Target, a TF-B3 domain-containing protein from Cucurbitaceae (possibly a single domain of it): MAVIQNIIGECSPPFVKQLMKTDVTESQGRLALHKEFVTRNLIPMFNRGENLKNGISVTVYDSEGREYDMIFKFWTSKLYVLTKSWNKFYKSNNLTRPGEFISVWMFRHVVNRKLCFAIMRGDAEQR

Starting antibody Fv: VH: QVQLVQSGAEVKKPGSSVKVSCKASGGSFSYRWMHWVRQAPGQGLEYLGYILAVFGYANYNEKFKGRVTITADKSTSTAYMELSSLRSEDTAVYYCARGRVLFDDNGLYYWGQGTMVTVSS VL: DVVMTQSPLSLPVTLGQPASISCRSSQSVKNIDGIDYLYWFQQRPGQSPRRLIYKASNLDSGVPDRFSGSGSGTDFTLKISRVEAEDVGVYYCMQDLKFPYTFGQGTKLEIK

Predicted starting complex, target first:
């Protein structure tokens, strides 16, 4: 985590999500994000040209600093989702069981100005 | 559940610095914002900034940028606020505060007991 | 910065009577999701602030139901239906839609 500390610009508050079965089902291939998290904390950070209907290319970082290319979008007029490499992400991080908690942040990359996410297992300090 | 315990009162001379600590227990430290707020005697509340300890990311009210530094030590679950080039106007009670993790509450729900900082010659 | 303006600044009230405190913001604190990011805090003498109300109208756990919040956009009100002795203190509104977060100047509630 210290590895990406130097690239983090403007950063959202965290969103804690309990993974649903559909989040860790390979045929779904997406992580669903709660509407209020997106509308309260994420959309206000967008630049011109960043638009969820067309999708936003993002880099997602795990706790080891590994990078995953994903698409952040409003899917089927229902859901805010991260797609593309989500299956690779959750498998690589041993997040295959529904009911586990993850913490999610969005940030602006200070160098390339790309929107990025950090997603980590659990909130181990909250029991 | 969550408790925030701050360091004790301090008396400082103008031009010096002060570092106030805030130790968290009973909840998430690294993943949530820790906020800092101050209150001059007989005055209202004034927001200083926050830290997100997991990334070492701090953001400051522009009013105090250049004089305030907010840091965290994840191993001790302790946040710090350091204010430099102290003036008499910096005499205040300094509070740490944070939200409730389980309710996606990143606001100012839990408060420390406050730390009185007195700046006098 | 969003300026939060409270009125009155001093509010003497008879026990058992209602009290009303106004908070106005220089910019809307309503987000695109329709939610007002407006909060009310109580600070009893010698104590840390205590959050009473979040998102304009939602009572925090353990806050008596004689407290209520209302309003939208730029105009908000905190009401106490029947003032009790333990309600003495200073009340602050705050917004957290736009950084830096800002507080009103406070309303001191006193018993006549």
């Amino acid at each position: 985590m210290a590895v990406i500390q130097n690239i983090i610009g403007e950063c959202s508050p965290p969103f804690v999500k309990q993974l649903m079965k559909t989040d860790v089902t390979e045929s779904q291939g997406r992580l669903a994000l709660h509407k209020e998290f997106v509308t309260r904390n994420l959309i206000p950070m967008f630049n011109r040209g960043e638009n969820l209907k067309n999708g936003i290319s993002v880099t997602v970082y795990d706790s080891e600093g590994r990078e995953y290319d994903m698409i952040f979008k409003f899917w089927t007029s229902k859901l805010y989702v991260l797609t593309k490499s989500w299956n690779k992400f959750y498998k690589s991080n041993n997040l295959t069981r529904p009911g586990e908690f993850i913490s999610v942040w969005m940030f602006r990359h200070v160098v390339n100005r790309k929107l990025c996410f950090a997603i980590m297992r659990g909130d181990a300090e909250q029991r | 559940q969550v408790q925030l315990v701050q360091s004790g009162a301090e008396v400082k001379k103008p031009g010096s610095s002060v570092k106030v600590s805030c130790k968290a227990s009973g909840g998430s430290f690294s993943y949530r914002w820790m906020h800092w707020v101050r209150q001059a005697p007989g005055q209202g509340l004034e927001y200083l900034g926050y830290i997100l300890a997991v990334f070492g990311y701090a953001n400051y009210n522009e009013k105090f940028k250049g004089r305030v530094t907010i840091t965290a030590d994840k191993s001790t679950s302790t946040a710090y606020m350091e204010l430099s080039s102290l003036r008499s106007e910096d005499t205040a009670v300094y509070y740490c505060a944070r939200g409730r993790v389980l309710f996606d509450d990143n606001g100012l729900y839990y408060w420390g007991q406050g730390t009185m900082v007195t700046v006098s010659s | 910065d969003v300026v939060m303006t409270q009125s009155p600044l001093s509010l003497p009230v008879t026990l058992g009577q209602p009290a009303s405190i106004s908070c106005r913001s220089s910019q809307s604190v309503k987000n695109i999701d329709g939610i007002d990011y407006l909060y009310w805090f109580q600070q009893r003498p010698g104590q840390s602030p205590r959050r009473l109300i979040y998102k304009a109208s939602n009572l925090d756990s353990g806050v008596p139901d004689r407290f209520s919040g209302s309003g939208s956009g730029t105009d908000f009100t905190l009401k106490i239906s029947r003032v009790e002795a333990e309600d003495v203190g200073v009340y602050y509104c705050m917004q957290d839609l736009k950084f830096p977060y800002t507080f009103g100047q406070g309303t001191k509630l006193e018993i006549k």

The site spanned the target's strands, neighbouring loops and a helix. The heavy chain covered a hydrophobic patch around target W105 and M120 and followed the loop through P13 and P14, while the light chain faced the polar helix bearing E36, T39 and R40.

Binder residues are marked heavy or light, unmarked residues belong to the target, and numbering is sequential along each chain. All structures were modelled, so every binding effect below is a prediction rather than a measurement.

## Candidate 1: heavy Y57→H

Incorporating heavy Y57→H was predicted to boost affinity over the start, and this candidate became the current lead. In CDR-H2, the tyrosine had rested against G9 and C11. Histidine kept the C11 contact and formed a hydrogen bond to the G9 backbone, although heavy N106 stopped packing against P14. A smaller ring with polar nitrogens may suit the exposed backbone of this loop.

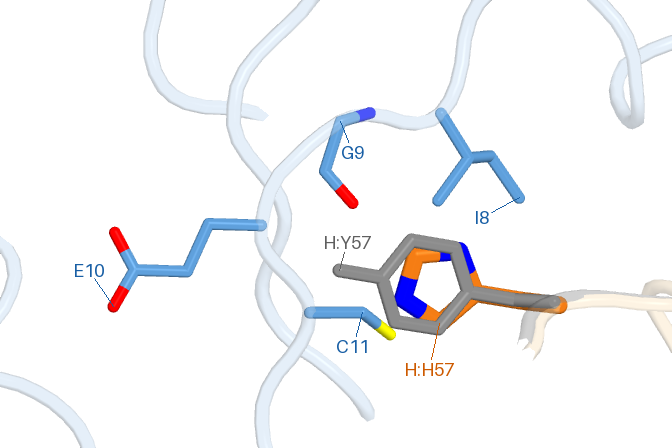
Heavy Y57→H, with the old side chain in gray, the new one in orange and target I8, G9, E10 and C11 in blue. In every panel, a dashed line is a polar contact in that particular model; the text goes by what most predictions agree on, which may be fewer bonds.

## Candidate 2: heavy Y31→K + heavy D104→N + light N31→T

Grafting heavy Y31→K + heavy D104→N + light N31→T onto the current lead improved its modelled grip, and all three swaps were carried forward.

In CDR-H3, heavy D104 had sat near the like-charged E36. The neutral asparagine lay against F15 and hydrogen-bonded to the V16 backbone, plausibly relieving a repulsion. In CDR-H1, heavy K31 kept the tyrosine's contacts with W105, M120 and the R121 backbone but gave up S103 and G122. In CDR-L1, light T31 traded a hydrogen bond to the T39 backbone for packing against R40. Heavy H57 also lost its bond to G9. This candidate alone could not apportion the credit.

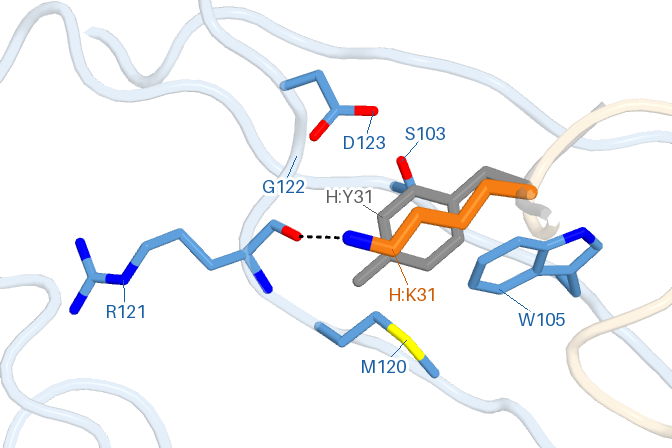
Heavy Y31→K beside target S103, W105, M120, R121, G122 and D123.

## Candidate 3: heavy R32→K + heavy W33→F + heavy F55→I

Against the current lead, the heavy R32→K + heavy W33→F + heavy F55→I variant was predicted to bind far more weakly. Heavy F55 in CDR-H2 had spread across M1, I4, I8, W105, A118 and M120, whereas isoleucine reached only M1 and I8. In CDR-H1, heavy K32 merely grazed P14 and heavy F33 lost S12. Light L97 also let go of R40. Stripping the aromatic ring from the hydrophobic patch was a likely cost, but its share was not isolated.

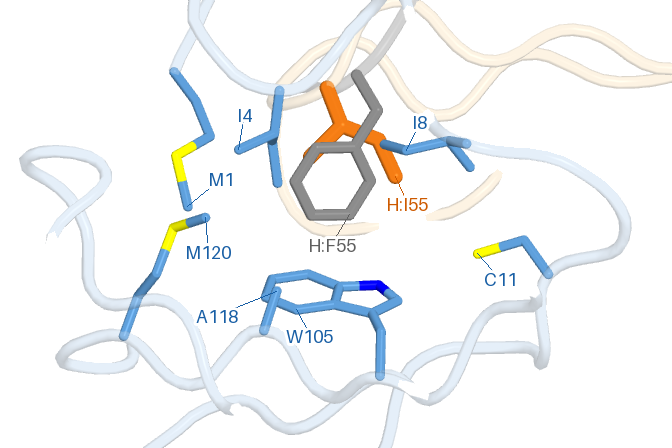
Heavy F55→I among target M1, I4, I8, W105, A118 and M120.

## Candidate 4: heavy V54→L + heavy N106→F + light Y37→K

For the heavy V54→L + heavy N106→F + light Y37→K variant, computed binding strength shrank sharply. In the current lead, heavy V54 sat against M1, W105 and M120, heavy N106 skimmed P13 and P14, and light Y37 hydrogen-bonded to E36 while leaning on R40. The variant could not be placed reliably on the target, so there were no new contacts to explain the drop.

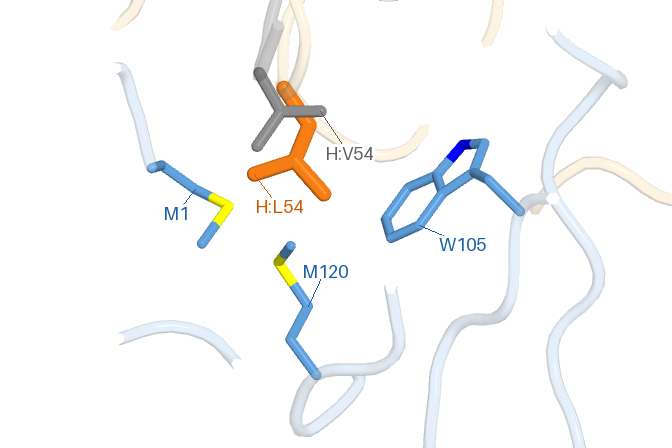
Heavy V54→L, overlaid on the earlier design's pose, with target M1, W105 and M120.

## Candidate 5: heavy N104→D

As for heavy N104→D, the antibody ended up with far worse predicted binding. Restoring the aspartate replaced the F15 packing and the V16 backbone bond with a hydrogen bond to N41, and light L97 lost hold of R40. This reversal isolated one swap from candidate 2 and showed that the asparagine mattered in this background. An amide can donate a hydrogen bond, which a carboxylate cannot, and it probably also benefited from carrying no charge near E36.

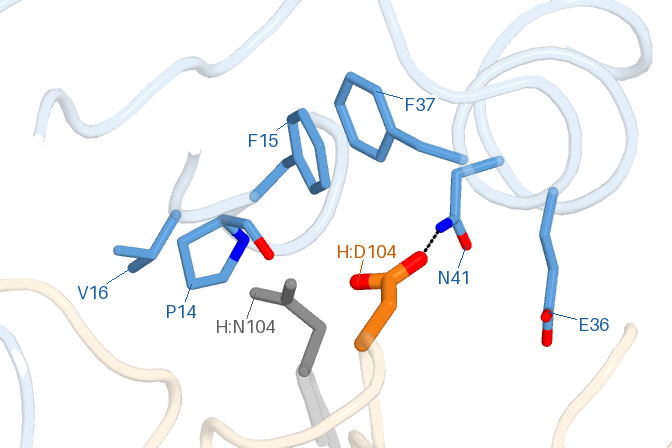
Heavy N104→D near target F15, V16, E36 and N41.

## Candidate 6: heavy G26→K + heavy L52→Y + light K55→Y

Incorporating heavy G26→K + heavy L52→Y + light K55→Y greatly reduced predicted affinity. Heavy K26 gained a hydrogen bond to Q126, and heavy Y52 added P14 packing and a bond to S103 while staying on W105. However, heavy K31 and heavy V54 both came off W105, and in CDR-L2 light Y55 forfeited the salt bridge to E36. Crowding around W105, the missing charge pair or the loss of glycine's flexibility could each have outweighed the gains.

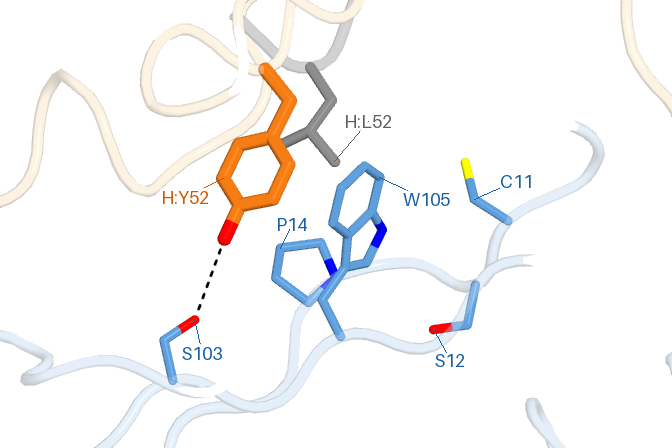
Heavy L52→Y with target C11, S12, P14, S103 and W105.

## Candidate 7: heavy V54→F

Grafting heavy V54→F onto the current lead loosened its modelled grip. Phenylalanine at this CDR-H2 position retained M1 and M120 but lost the valine's contact with W105. The compact, branched valine apparently fitted this part of the patch better than a large ring did.

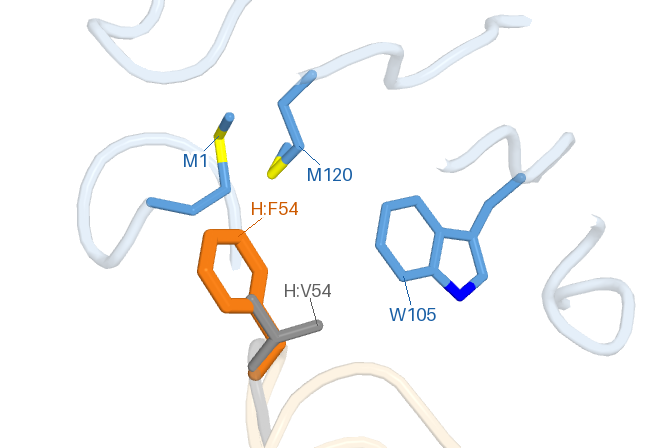
Heavy V54→F beside target M1, W105 and M120.

## Candidate 8: heavy N106→P

Compared with the current lead, the heavy N106→P variant was expected to bind more weakly. The asparagine in CDR-H3 had only brushed P13 and P14, and proline sat just as lightly against P13 and R40. The clearer change was at light L97, which lost both its backbone hydrogen bond and its packing with R40. Proline's constrained backbone may have reshaped the loop enough to disturb the adjacent light chain.

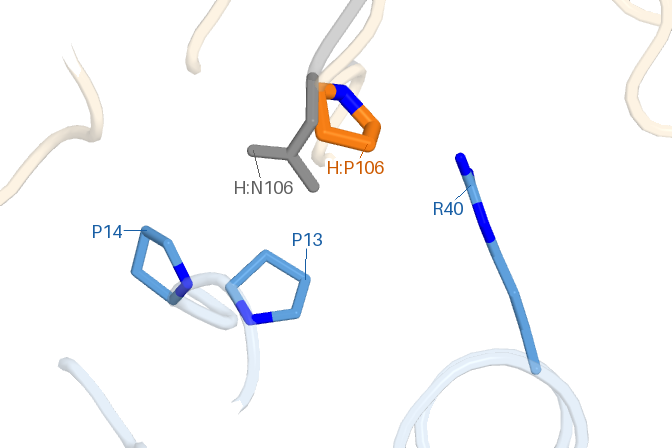
Heavy N106→P near target P13, P14 and R40.

## Candidate 9: light D96→Y

For the light D96→Y variant, predicted binding strength fell. This CDR-L3 position bonded to R40 through its backbone both before and after the swap. Elsewhere, heavy H57 and heavy N106 gained hydrogen bonds to the target backbone, while heavy W33 lost P14 and heavy F55 lost M120. These mixed changes gave no clear explanation. The aspartate had formed a salt bridge with R40 in the starting design, so its charge may still have helped.

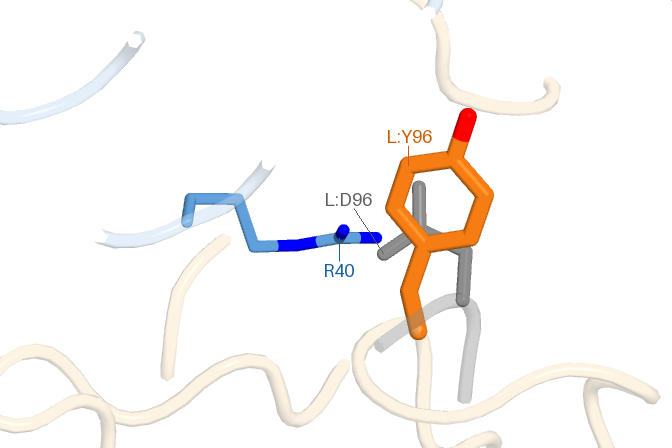
Light D96→Y next to target R40.

## Candidate 10: heavy N106→F

With heavy N106→F, the antibody ended up binding far worse in the model. Phenylalanine packed against P13 and N41, where asparagine had made only glancing contact with P13 and P14, so the contacts did not explain the loss. Together with the proline result, this suggested a preference for a small polar residue. The swap was damaging enough alone to be a plausible cause of candidate 4's result, without clearing the other swaps made there.

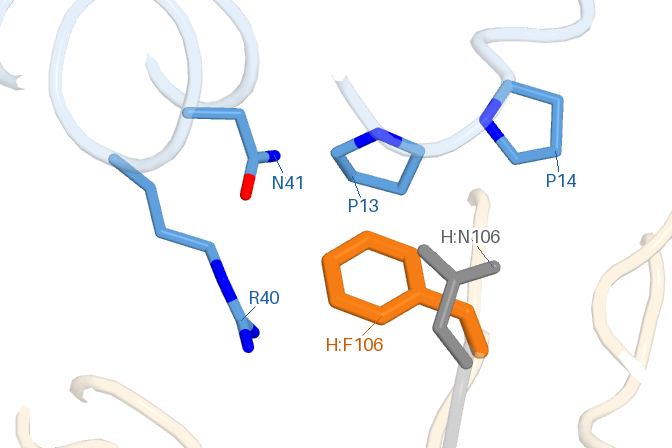
Heavy N106→F with target P13, P14, R40 and N41.

## Candidate 11: heavy R32→Y

Incorporating heavy R32→Y reduced computed affinity. Tyrosine preserved the arginine's packing against P14 and added V16, so lost contact was not the evident cause. Arginine's positive charge may have complemented the acidic D123 and E125 from a distance, although no salt bridge was seen.

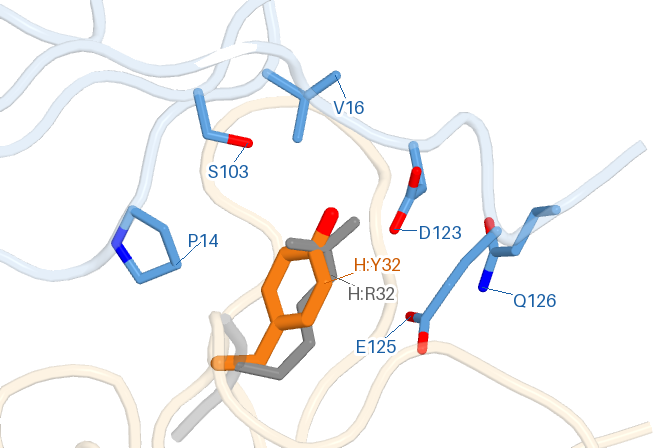
Heavy R32→Y with target P14, V16, D123 and E125.

## Candidate 12: heavy L102→E

Grafting heavy L102→E onto the current lead tightened its predicted grip, and the swap was carried forward. The leucine in CDR-H3 had no stable partner on the target, and glutamate only just reached Q126. The gains appeared elsewhere: heavy S28 settled against E125, the heavy G56 backbone bonded to Q5, and light T31 met T39. A charged side chain may suit this apparently exposed position better than a hydrophobic one, but the local contacts did not account for the improvement.

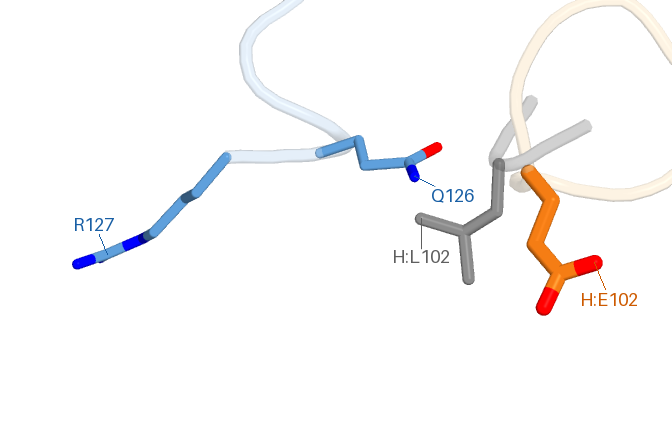
Heavy L102→E near target Q126 and R127.

## Candidate 13: light I32→L

The light I32→L variant and the current lead were predicted to bind about equally, so the isoleucine stayed. Leucine gave up this CDR-L1 position's packing against T39 for a faint contact with L42, and heavy S28 no longer packed against E125. Neither lost contact appeared essential.

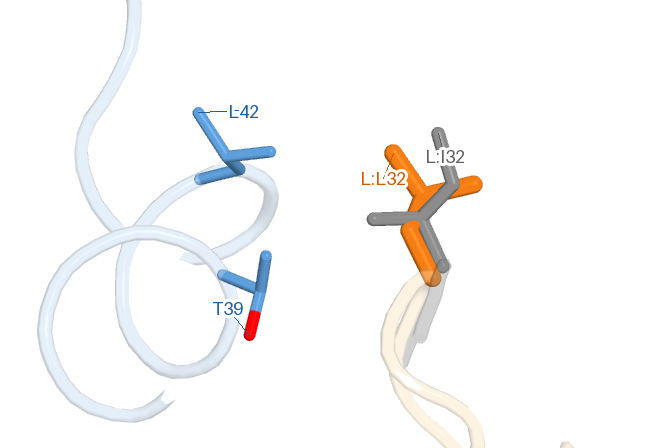
Light I32→L beside target T39 and L42.

## Candidate 14: heavy V101→Q + heavy F103→I + light L97→Y

For the heavy V101→Q + heavy F103→I + light L97→Y variant, modelled binding strength dropped steeply. Heavy Q101 lost the valine's packing against E125, and heavy G56 lost its bond to Q5, while light Y97 held R40 as leucine had. Heavy position 103 made no lasting target contact with either side chain. The valine and phenylalanine may have supported the shape of CDR-H3, but no single swap could be blamed.

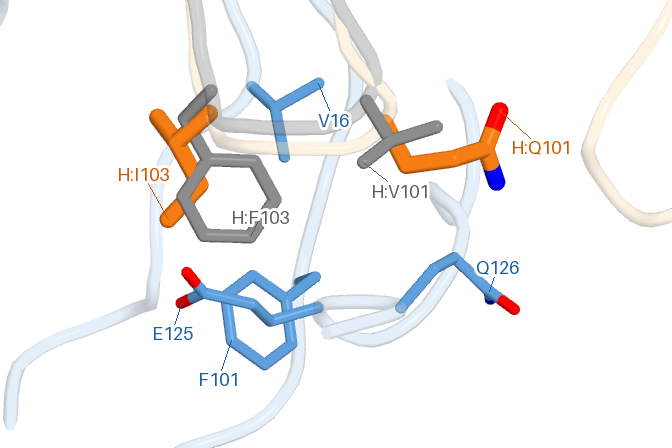
Heavy V101→Q + heavy F103→I with target V16, F101, E125 and Q126.

## The best design and what the target favored

Candidate 12 was the best overall and was predicted to bind far better than the start. It carried heavy Y31→K + heavy Y57→H + heavy L102→E + heavy D104→N + light N31→T.

Final sequence: VH: QVQLVQSGAEVKKPGSSVKVSCKASGGSFSKRWMHWVRQAPGQGLEYLGYILAVFGHANYNEKFKGRVTITADKSTSTAYMELSSLRSEDTAVYYCARGRVEFNDNGLYYWGQGTMVTVSS VL: DVVMTQSPLSLPVTLGQPASISCRSSQSVKTIDGIDYLYWFQQRPGQSPRRLIYKASNLDSGVPDRFSGSGSGTDFTLKISRVEAEDVGVYYCMQDLKFPYTFGQGTKLEIK

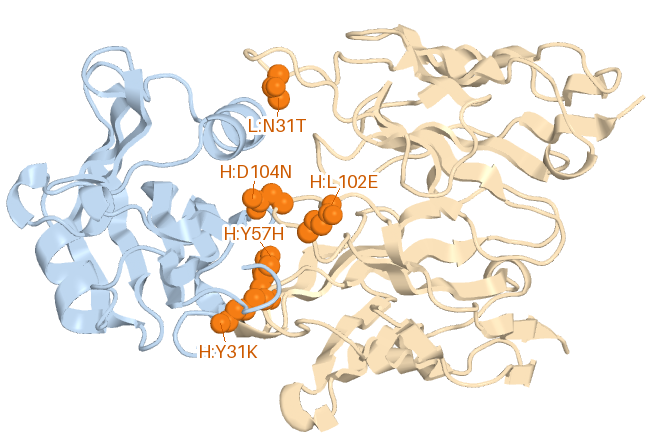
The final complex, with the target in pale blue, the binder in pale orange and side chains that differ from the start as orange spheres.

On the W105 and M120 patch, the predictions favored closely fitted hydrophobic side chains: aromatic heavy F55, compact heavy V54 and heavy L52, with heavy K31 lying across the patch and pairing with D123. Along the target's I8 to V16 stretch, they favored histidine at heavy 57, arginine at heavy 32 and neutral amides at heavy 104 and 106, with heavy W33 covering S12 and P13. Near Q126, glutamate was preferred to leucine at heavy 102.

On the helix, the favored design met E36 with positive light K55 and hydrogen-bonding light Y37, and held R40 through the backbones of light D96 and light L97. Light 32 tolerated either isoleucine or leucine. Support for heavy K31, W33, L52 and F55 and for light Y37 and K55 was less direct, since these positions changed only in combination.

The predictions argued against an acid at heavy 104, phenylalanine at heavy 54 or 106, proline at heavy 106, and tyrosine in place of the charges at heavy 32 or light 96. Introducing aromatic bulk repeatedly went with weaker predicted binding, even when it added contacts.